The starting design was a 73-residue minibinder that laid two helices against the ribosome assembly RNA-binding protein YhbY from Electrothrix.

Target sequence: MTTEKESKKNKKPQVNLNGRQNKYLRGLGHHVDPIVYVGKEGISENVVQSVLDALRTRELIKVKLGQNCEVPKKEAAEHLAKDSGAALVQLIGKMVLLYMPNKKLDREQRIVLPK

Starting sequence: SVNAAIDYVKAYFSRKFDEWEGIEADIIRRIKALPPGSPERLELERQLRELGEFIERQYQIYFAINRFLYAQL

Predicted complex (target, then binder):
Amino acid sequence: MTTEKESKKNKKPQVNLNGRQNKYLRGLGHHVDPIVYVGKEGISENVVQSVLDALRTRELIKVKLGQNCEVPKKEAAEHLAKDSGAALVQLIGKMVLLYMPNKKLDREQRIVLPK
Amino acid sequence: SVNAAIDYVKAYFSRKFDEWEGIEADIIRRIKALPPGSPERLELERQLRELGEFIERQYQIYFAINRFLYAQL
Repeated sequence: MTTEKESKKNKKPQVNLNGRQNKYLRGLGHHVDPIVYVGKEGISENVVQSVLDALRTRELIKVKLGQNCEVPKKEAAEHLAKDSGAALVQLIGKMVLLYMPNKKLDREQRIVLPK
Repeated sequence: SVNAAIDYVKAYFSRKFDEWEGIEADIIRRIKALPPGSPERLELERQLRELGEFIERQYQIYFAINRFLYAQL
């Protein structure tokens, strides 16, 4: 079972999605414009704070990795997910789609995931 | 099937983005090896801008295709 390697260790809780939920969020993501950009600095504290700030008001956000970002894109996407606690929904090209449920949002602003 | 089309389009564009990003990286490396303002460097900088615009249009095409396909589910 591949899930044995995914056991949670000494980390803050991570959002987990099943395949159906991931696909649903990808469908929503095609309407989302990037609001966080990663450039020359790479994954800095400022970039992570920008992701956290965006996730306070939106459960699904998109991050664009700039052409001047020298961090490998898979590493950058994983780093953003880890440090924010968000689920990595998709990495396509240089676009990173992240999801974090936020119960503090009004119910009409929250995304209802399929079972 | 619609789900198979979604998977195919994602795989196709994922591969194409990797290819285009490789070209981008090569142009950037060649730019860095040339004196600022040289004619060759200015031409490469123009090509990099055009490639960036092309890649941006490809994102819009990918997202539009997916919006259409997801509407079929």

Binder residues Phe17, Tyr59 and Tyr62 covered the target's Ile92, Gly93 and Met95. Acidic binder side chains paired with target Lys64 and Lys73, and the end of the second helix rested against the target helix carrying Lys23, Arg26 and His30. No binder was made or tested; all structures and outcomes were computed. Each round modified the baseline, the best design up to that point.

## Round 1: positions 24, 62 and 67

The binder substitutions were glutamate 24 to glutamine, tyrosine 62 to glutamate and arginine 67 to threonine. On the target, Glu24 had hydrogen-bonded to Gln67, Tyr62 had engaged Gln90 and Ile92, and Arg67 had contacted His30 and His31. With these changes, the binder was predicted to grip far worse. No reliable pose emerged, and no single substitution could be blamed.

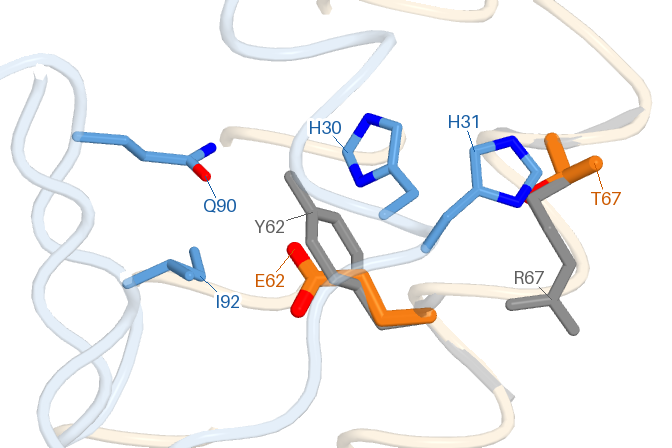
Tyrosine 62 to glutamate and arginine 67 to threonine, overlaid on the earlier pose, with old side chains gray, new ones orange and target His30, His31, Gln90 and Ile92 blue. In every panel, a dashed line is a polar contact in that particular model; the text counts only contacts that most of the models share.

## Round 2: position 21

Changing glutamate 21 to serine replaced a first-helix residue that formed a salt bridge with target Lys73 and lay against Gly93 and Lys94. In the prediction, this variant fell far below the baseline. It could not be placed confidently, plausibly because serine lacks both glutamate's reach and its charge.

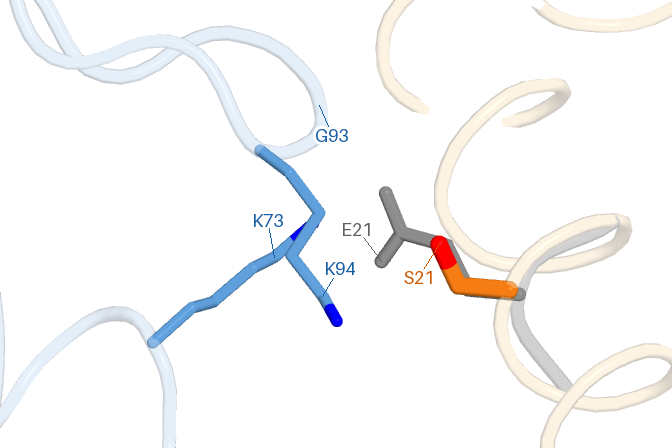
Glutamate 21 to serine, overlaid on the earlier pose beside target Lys73, Gly93 and Lys94.

## Round 3: position 13

The substitution of phenylalanine 13 to methionine altered a first-helix residue that only grazed target Ile92. The resulting binder was expected to bind far less avidly than the baseline. Its pose was uncertain. So marginal a contact did not explain the loss, although the ring may have supported the binder's own fold.

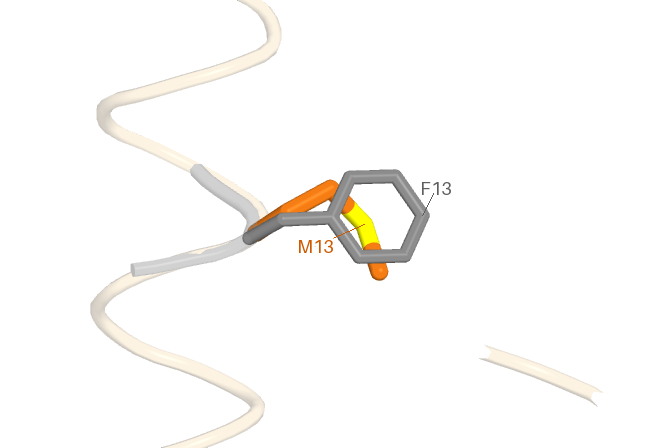
Phenylalanine 13 to methionine, overlaid on the earlier pose, with no target residue near enough to draw.

## Round 4: positions 14, 66 and 67

This round combined serine 14 to valine, asparagine 66 to glycine and arginine 67 to leucine. Ser14 had brushed target Ile92, Asn66 had rested on His30, and Arg67 had contacted His30 and His31. With this set, the modelled grip was far weaker. The binder adopted a different pose in which none of the new residues made stable contact. Losing the hold on His30, or loosening the helix with glycine, may have contributed.

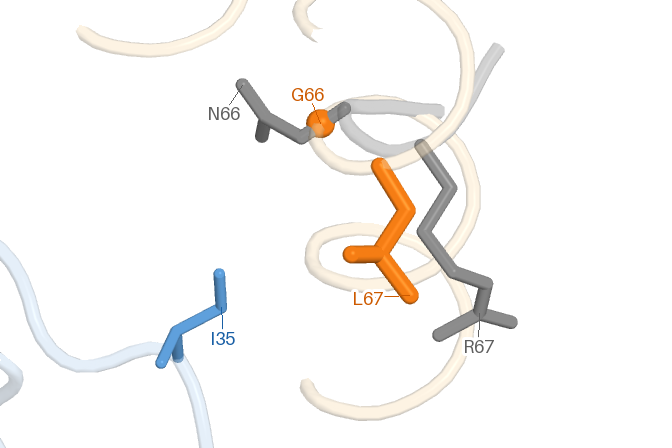
Arginine 67 to leucine and asparagine 66 to glycine near target Ile35, with the old binder overlaid on the new pose.

## Round 5: position 56

In the second helix, glutamate 56 to phenylalanine replaced the salt-bridge partner of target Lys64. The variant underperformed the baseline in computed binding. Phe56 found no lasting contact, suggesting that this lysine called for a polar partner.

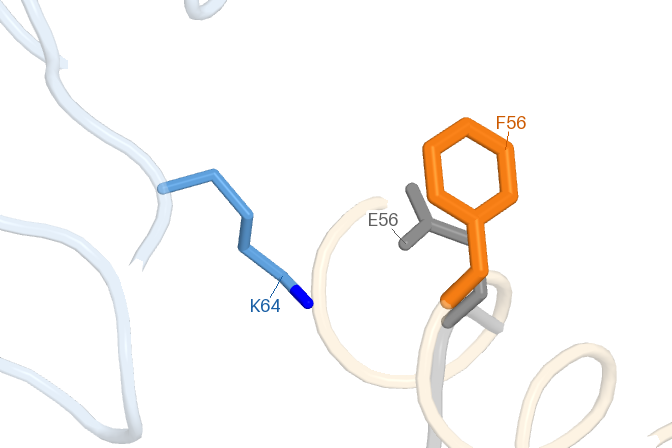
Glutamate 56 to phenylalanine beside target Lys64.

## Round 6: positions 17, 56 and 59

The substitutions were phenylalanine 17 to serine, glutamate 56 to leucine and tyrosine 59 to glutamate. Phe17 had covered target Ile92 and Gly93, and Glu56 had paired with Lys64. Tyr59 had packed against Gly93 and Met95 while hydrogen-bonding to the Lys94 backbone. This binder was expected to bind far less avidly. Glu59 took over the Lys64 salt bridge and touched Met95, but Ser17 and Leu56 scarcely reached the target. The relocated charge pair apparently could not offset the combined losses, which included two aromatic rings.

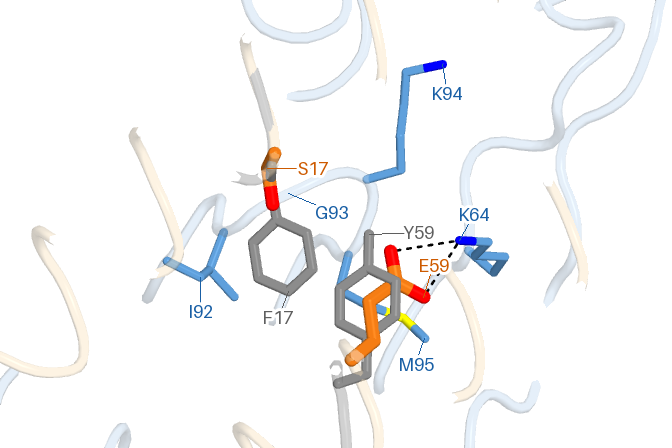
Tyrosine 59 to glutamate and phenylalanine 17 to serine, with target Lys64 and Ile92 through Met95.

## Round 7: position 28

Changing isoleucine 28 to leucine reshaped a first-helix side chain that skimmed target Gln67. With leucine, the predicted grip was about the same, and the baseline was retained. Leu28 remained peripheral, which probably explained the tolerance, while binder Leu48 gained contact with Gln67.

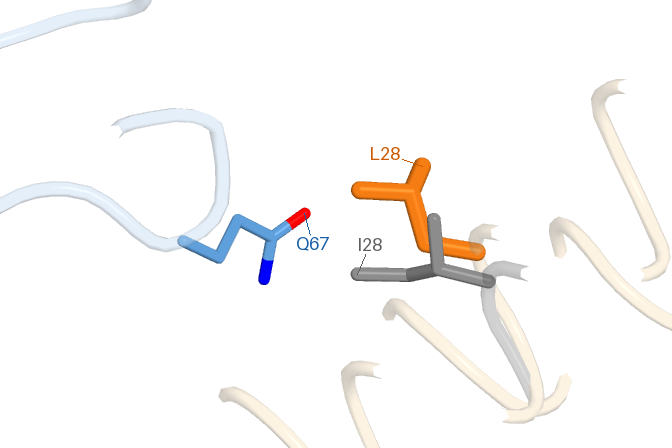
Isoleucine 28 to leucine beside target Gln67.

## Round 8: position 3

Near the binder's amino terminus, asparagine 3 to aspartate replaced a hydrogen-bond partner of target Lys23. The variant outperformed the baseline in predicted binding and was carried forward. Asp3 formed a salt bridge with Lys23, and binder Glu21 gained packing against Lys73. Aspartate is nearly the same shape as asparagine, so the added charge attraction was the likely benefit.

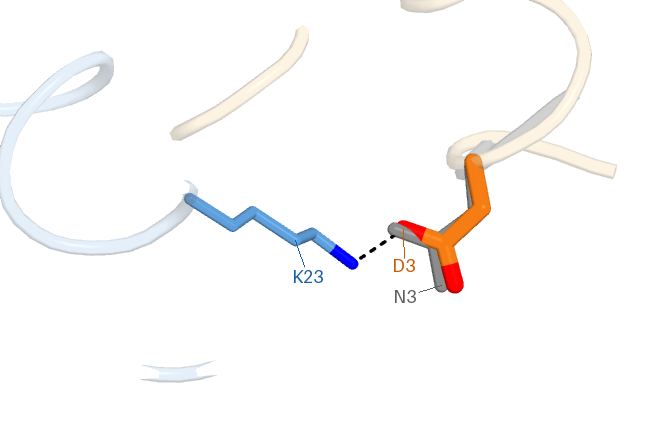
Asparagine 3 to aspartate beside target Lys23.

## Round 9: position 21

The substitution of glutamate 21 to aspartate shortened the side chain that paired with target Lys73 and lay across Gly93 and Lys94. Binding was expected to be far less avid than for the new baseline. Asp21 kept only the Lys94 contact. Because the charge was unchanged, side-chain length appeared important here.

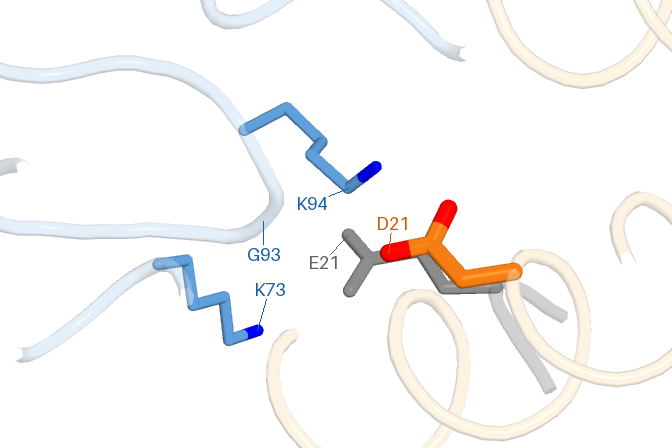
Glutamate 21 to aspartate, with target Lys73, Gly93 and Lys94.

## Round 10: position 17

Changing phenylalanine 17 to leucine replaced the ring over target Ile92 and Gly93. With leucine, the binder was predicted to grip worse. Leu17 retained Gly93 but lost Ile92, which binder Ser14 now touched, and Glu21 lost its packing on Lys73. A branched side chain may have fitted the exposed backbone at Gly93 less well than a flat ring.

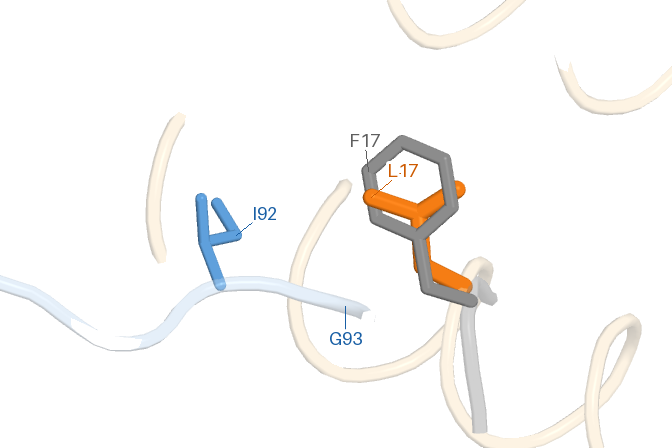
Phenylalanine 17 to leucine beside target Ile92 and Gly93.

## Round 11: positions 6, 21 and 24

The first helix received isoleucine 6 to valine, glutamate 21 to leucine and glutamate 24 to leucine. Ile6 had grazed target Arg26, Glu21 had engaged Lys73, Gly93 and Lys94, and Glu24 had hydrogen-bonded to Gln67. The set ranked far below the baseline in computed binding. No dependable pose was found. Removing two acids facing a lysine-rich surface was a plausible cause, though the effects were not separated.

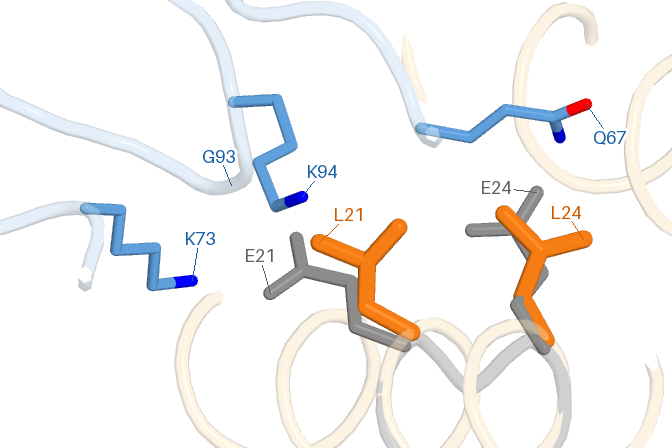
Glutamates 21 and 24 to leucine, overlaid on the earlier pose with target Gln67, Lys73, Gly93 and Lys94.

## Round 12: position 59

In the second helix, tyrosine 59 to aspartate replaced the residue spanning target Gly93, Lys94 and Met95. This binder was expected to bind far less avidly. Asp59 only brushed Met95, and new packing there by binder Phe63 did not compensate. A short, charged side chain probably could not fill the ring's space, consistent with the glutamate variant in round 6.

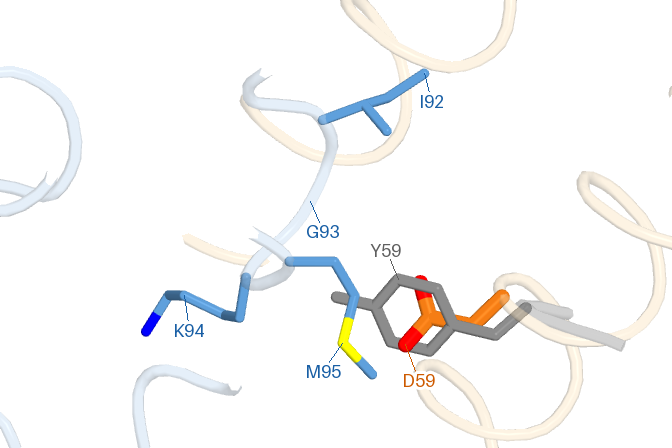
Tyrosine 59 to aspartate, with target Ile92 through Met95.

## Round 13: positions 10, 25 and 63

This round combined lysine 10 to glutamate, alanine 25 to glutamate and phenylalanine 63 to threonine. Lys10 had sat near the like-charged target Arg26, Ala25 had made no stable contact, and Phe63 had leaned on His30. With these substitutions, the binder was predicted to grip better, and all three entered the baseline.

Glu10 formed a salt bridge with Arg26 and a hydrogen bond with target Gln90. Glu25 stayed off the interface, and Thr63 kept the His30 contact. Binder Ile6 and Asp7 engaged Lys23, although Tyr59 lost its Gly93 and Lys94 contacts. Turning repulsion into attraction at position 10 was a likely contributor, but no variant isolated it.

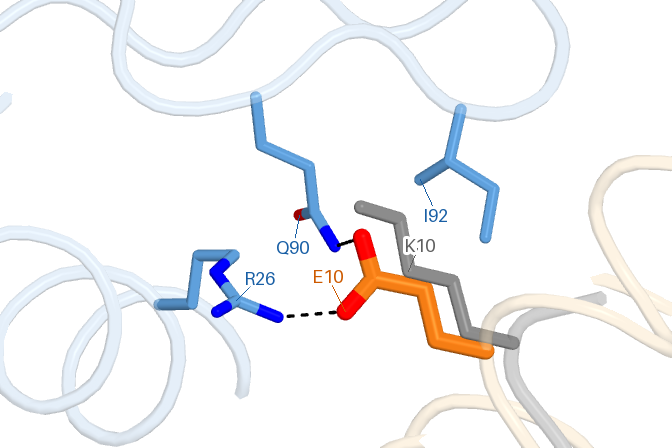
Lysine 10 to glutamate, with target Arg26, Gln90 and Ile92.

## Round 14: positions 21, 67 and 70

The substitutions were glutamate 21 to leucine, arginine 67 to glutamine and tyrosine 70 to serine. Glu21 had paired with target Lys73, Arg67 had rested on His30 and His31, and Tyr70 had lain along Lys23, Gly27 and His30. The set underperformed the baseline in predicted binding. Leu21 preserved packing without the salt bridge, Gln67 retained both histidines, and Ser70 lost steady contact. The missing charge, the missing ring or both could have been responsible.

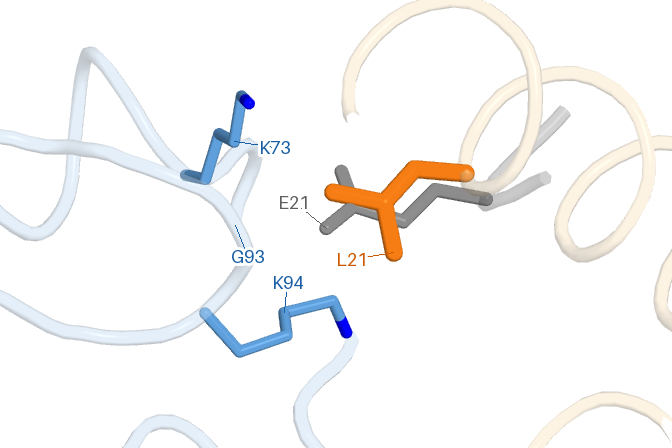
Glutamate 21 to leucine, with target Lys73, Gly93 and Lys94.

## Round 15: positions 10, 56 and 67

This round introduced glutamate 10 to aspartate, glutamate 56 to glutamine and arginine 67 to threonine. The glutamates had paired with target Arg26 and Lys64, respectively, and Arg67 had touched His30 and His31. The variant was expected to bind about as avidly as the baseline and was not adopted. Asp10 kept the Arg26 salt bridge, Gln56 hydrogen-bonded to Lys64, and Thr67 touched His31. Each retained part of the earlier interaction, which apparently sufficed.

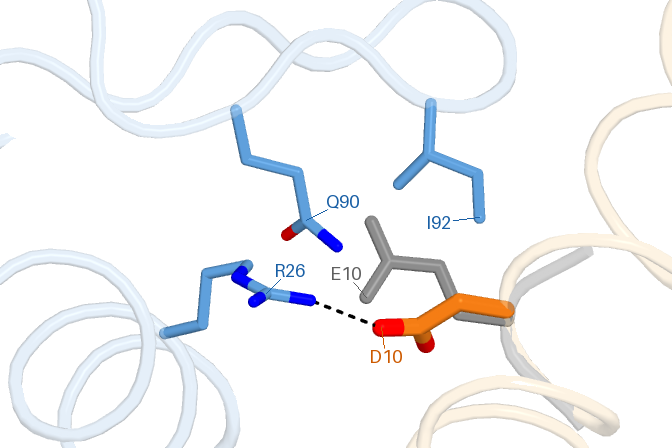
Glutamate 10 to aspartate, with target Arg26, Gln90 and Ile92.

## Round 16: position 17

Changing phenylalanine 17 to histidine exchanged the ring covering target Ile92 and Gly93 for a smaller, more polar one. With histidine, the modelled grip was about the same, and the baseline stood. His17 contacted only Gly93, while binder Glu10 and Tyr59 picked up Ile92. Leucine had also lost Ile92 but fared worse, suggesting that a flat ring mattered, although the baselines differed.

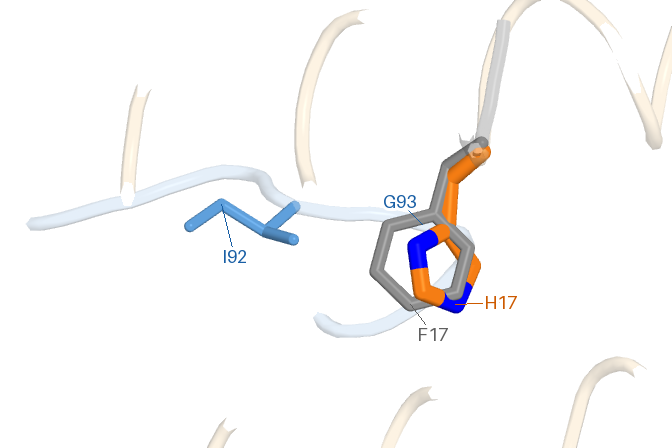
Phenylalanine 17 to histidine beside target Ile92 and Gly93.

## Round 17: position 7

In the first helix, aspartate 7 to histidine replaced a salt-bridge partner of target Lys23. The variant roughly matched the baseline in predicted binding and was not retained. His7 made no stable contact, binder Ile6 left Lys23, and Glu10 lost its bond to Gln90. Asp7 may have been dispensable because Asp3 already paired with the same lysine.

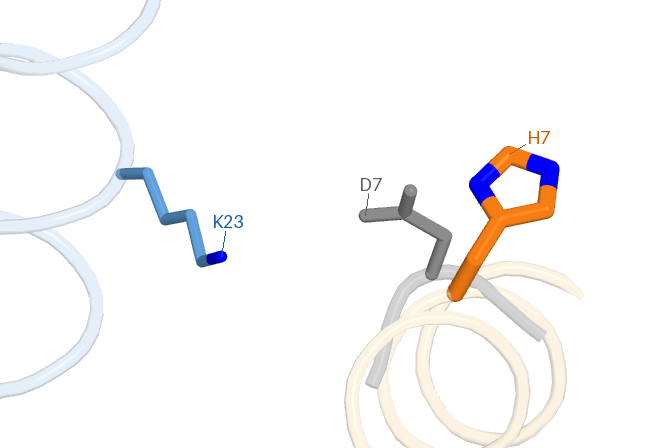
Aspartate 7 to histidine beside target Lys23.

## The final design

The best design came from round 13 and ranked far above the start in predicted binding, with a confidently modelled interface. It carried asparagine 3 to aspartate, lysine 10 to glutamate, alanine 25 to glutamate and phenylalanine 63 to threonine.

Final sequence: SVDAAIDYVEAYFSRKFDEWEGIEEDIIRRIKALPPGSPERLELERQLRELGEFIERQYQIYTAINRFLYAQL

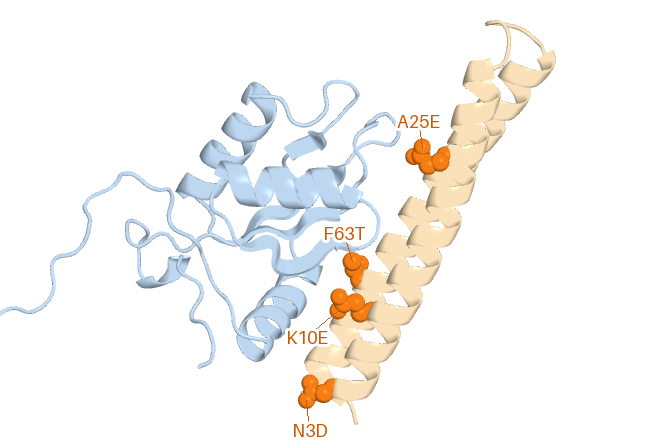
The final complex, with the target pale blue, the binder pale orange and side chains that differ from the start as orange spheres.

## What the predictions favored

The predictions favored acidic binder residues facing the target's basic side chains: aspartate at position 3 for Lys23, either acid at 10 for Arg26, and the longer glutamate at 21 for Lys73. Position 56 suited a polar partner for Lys64, with glutamine tolerated in combination.

Over target Ile92, Gly93 and Met95, they favored a flat ring at binder position 17 and tyrosine at 59. Phe13 was also worth preserving despite its slight contact. Tyr62, Asn66 and Tyr70 extended the interface to target Gln90 and His30, but were changed only alongside other residues, leaving their individual importance uncertain. Binder positions 7, 28, 63 and 67 accepted some variation.

The changes to avoid, by these predictions, were shortening Glu21, replacing the rings at 13, 17 or 59 with non-aromatic side chains, placing a hydrophobic residue at 56 and, probably, leaving a positive charge opposite target Arg26.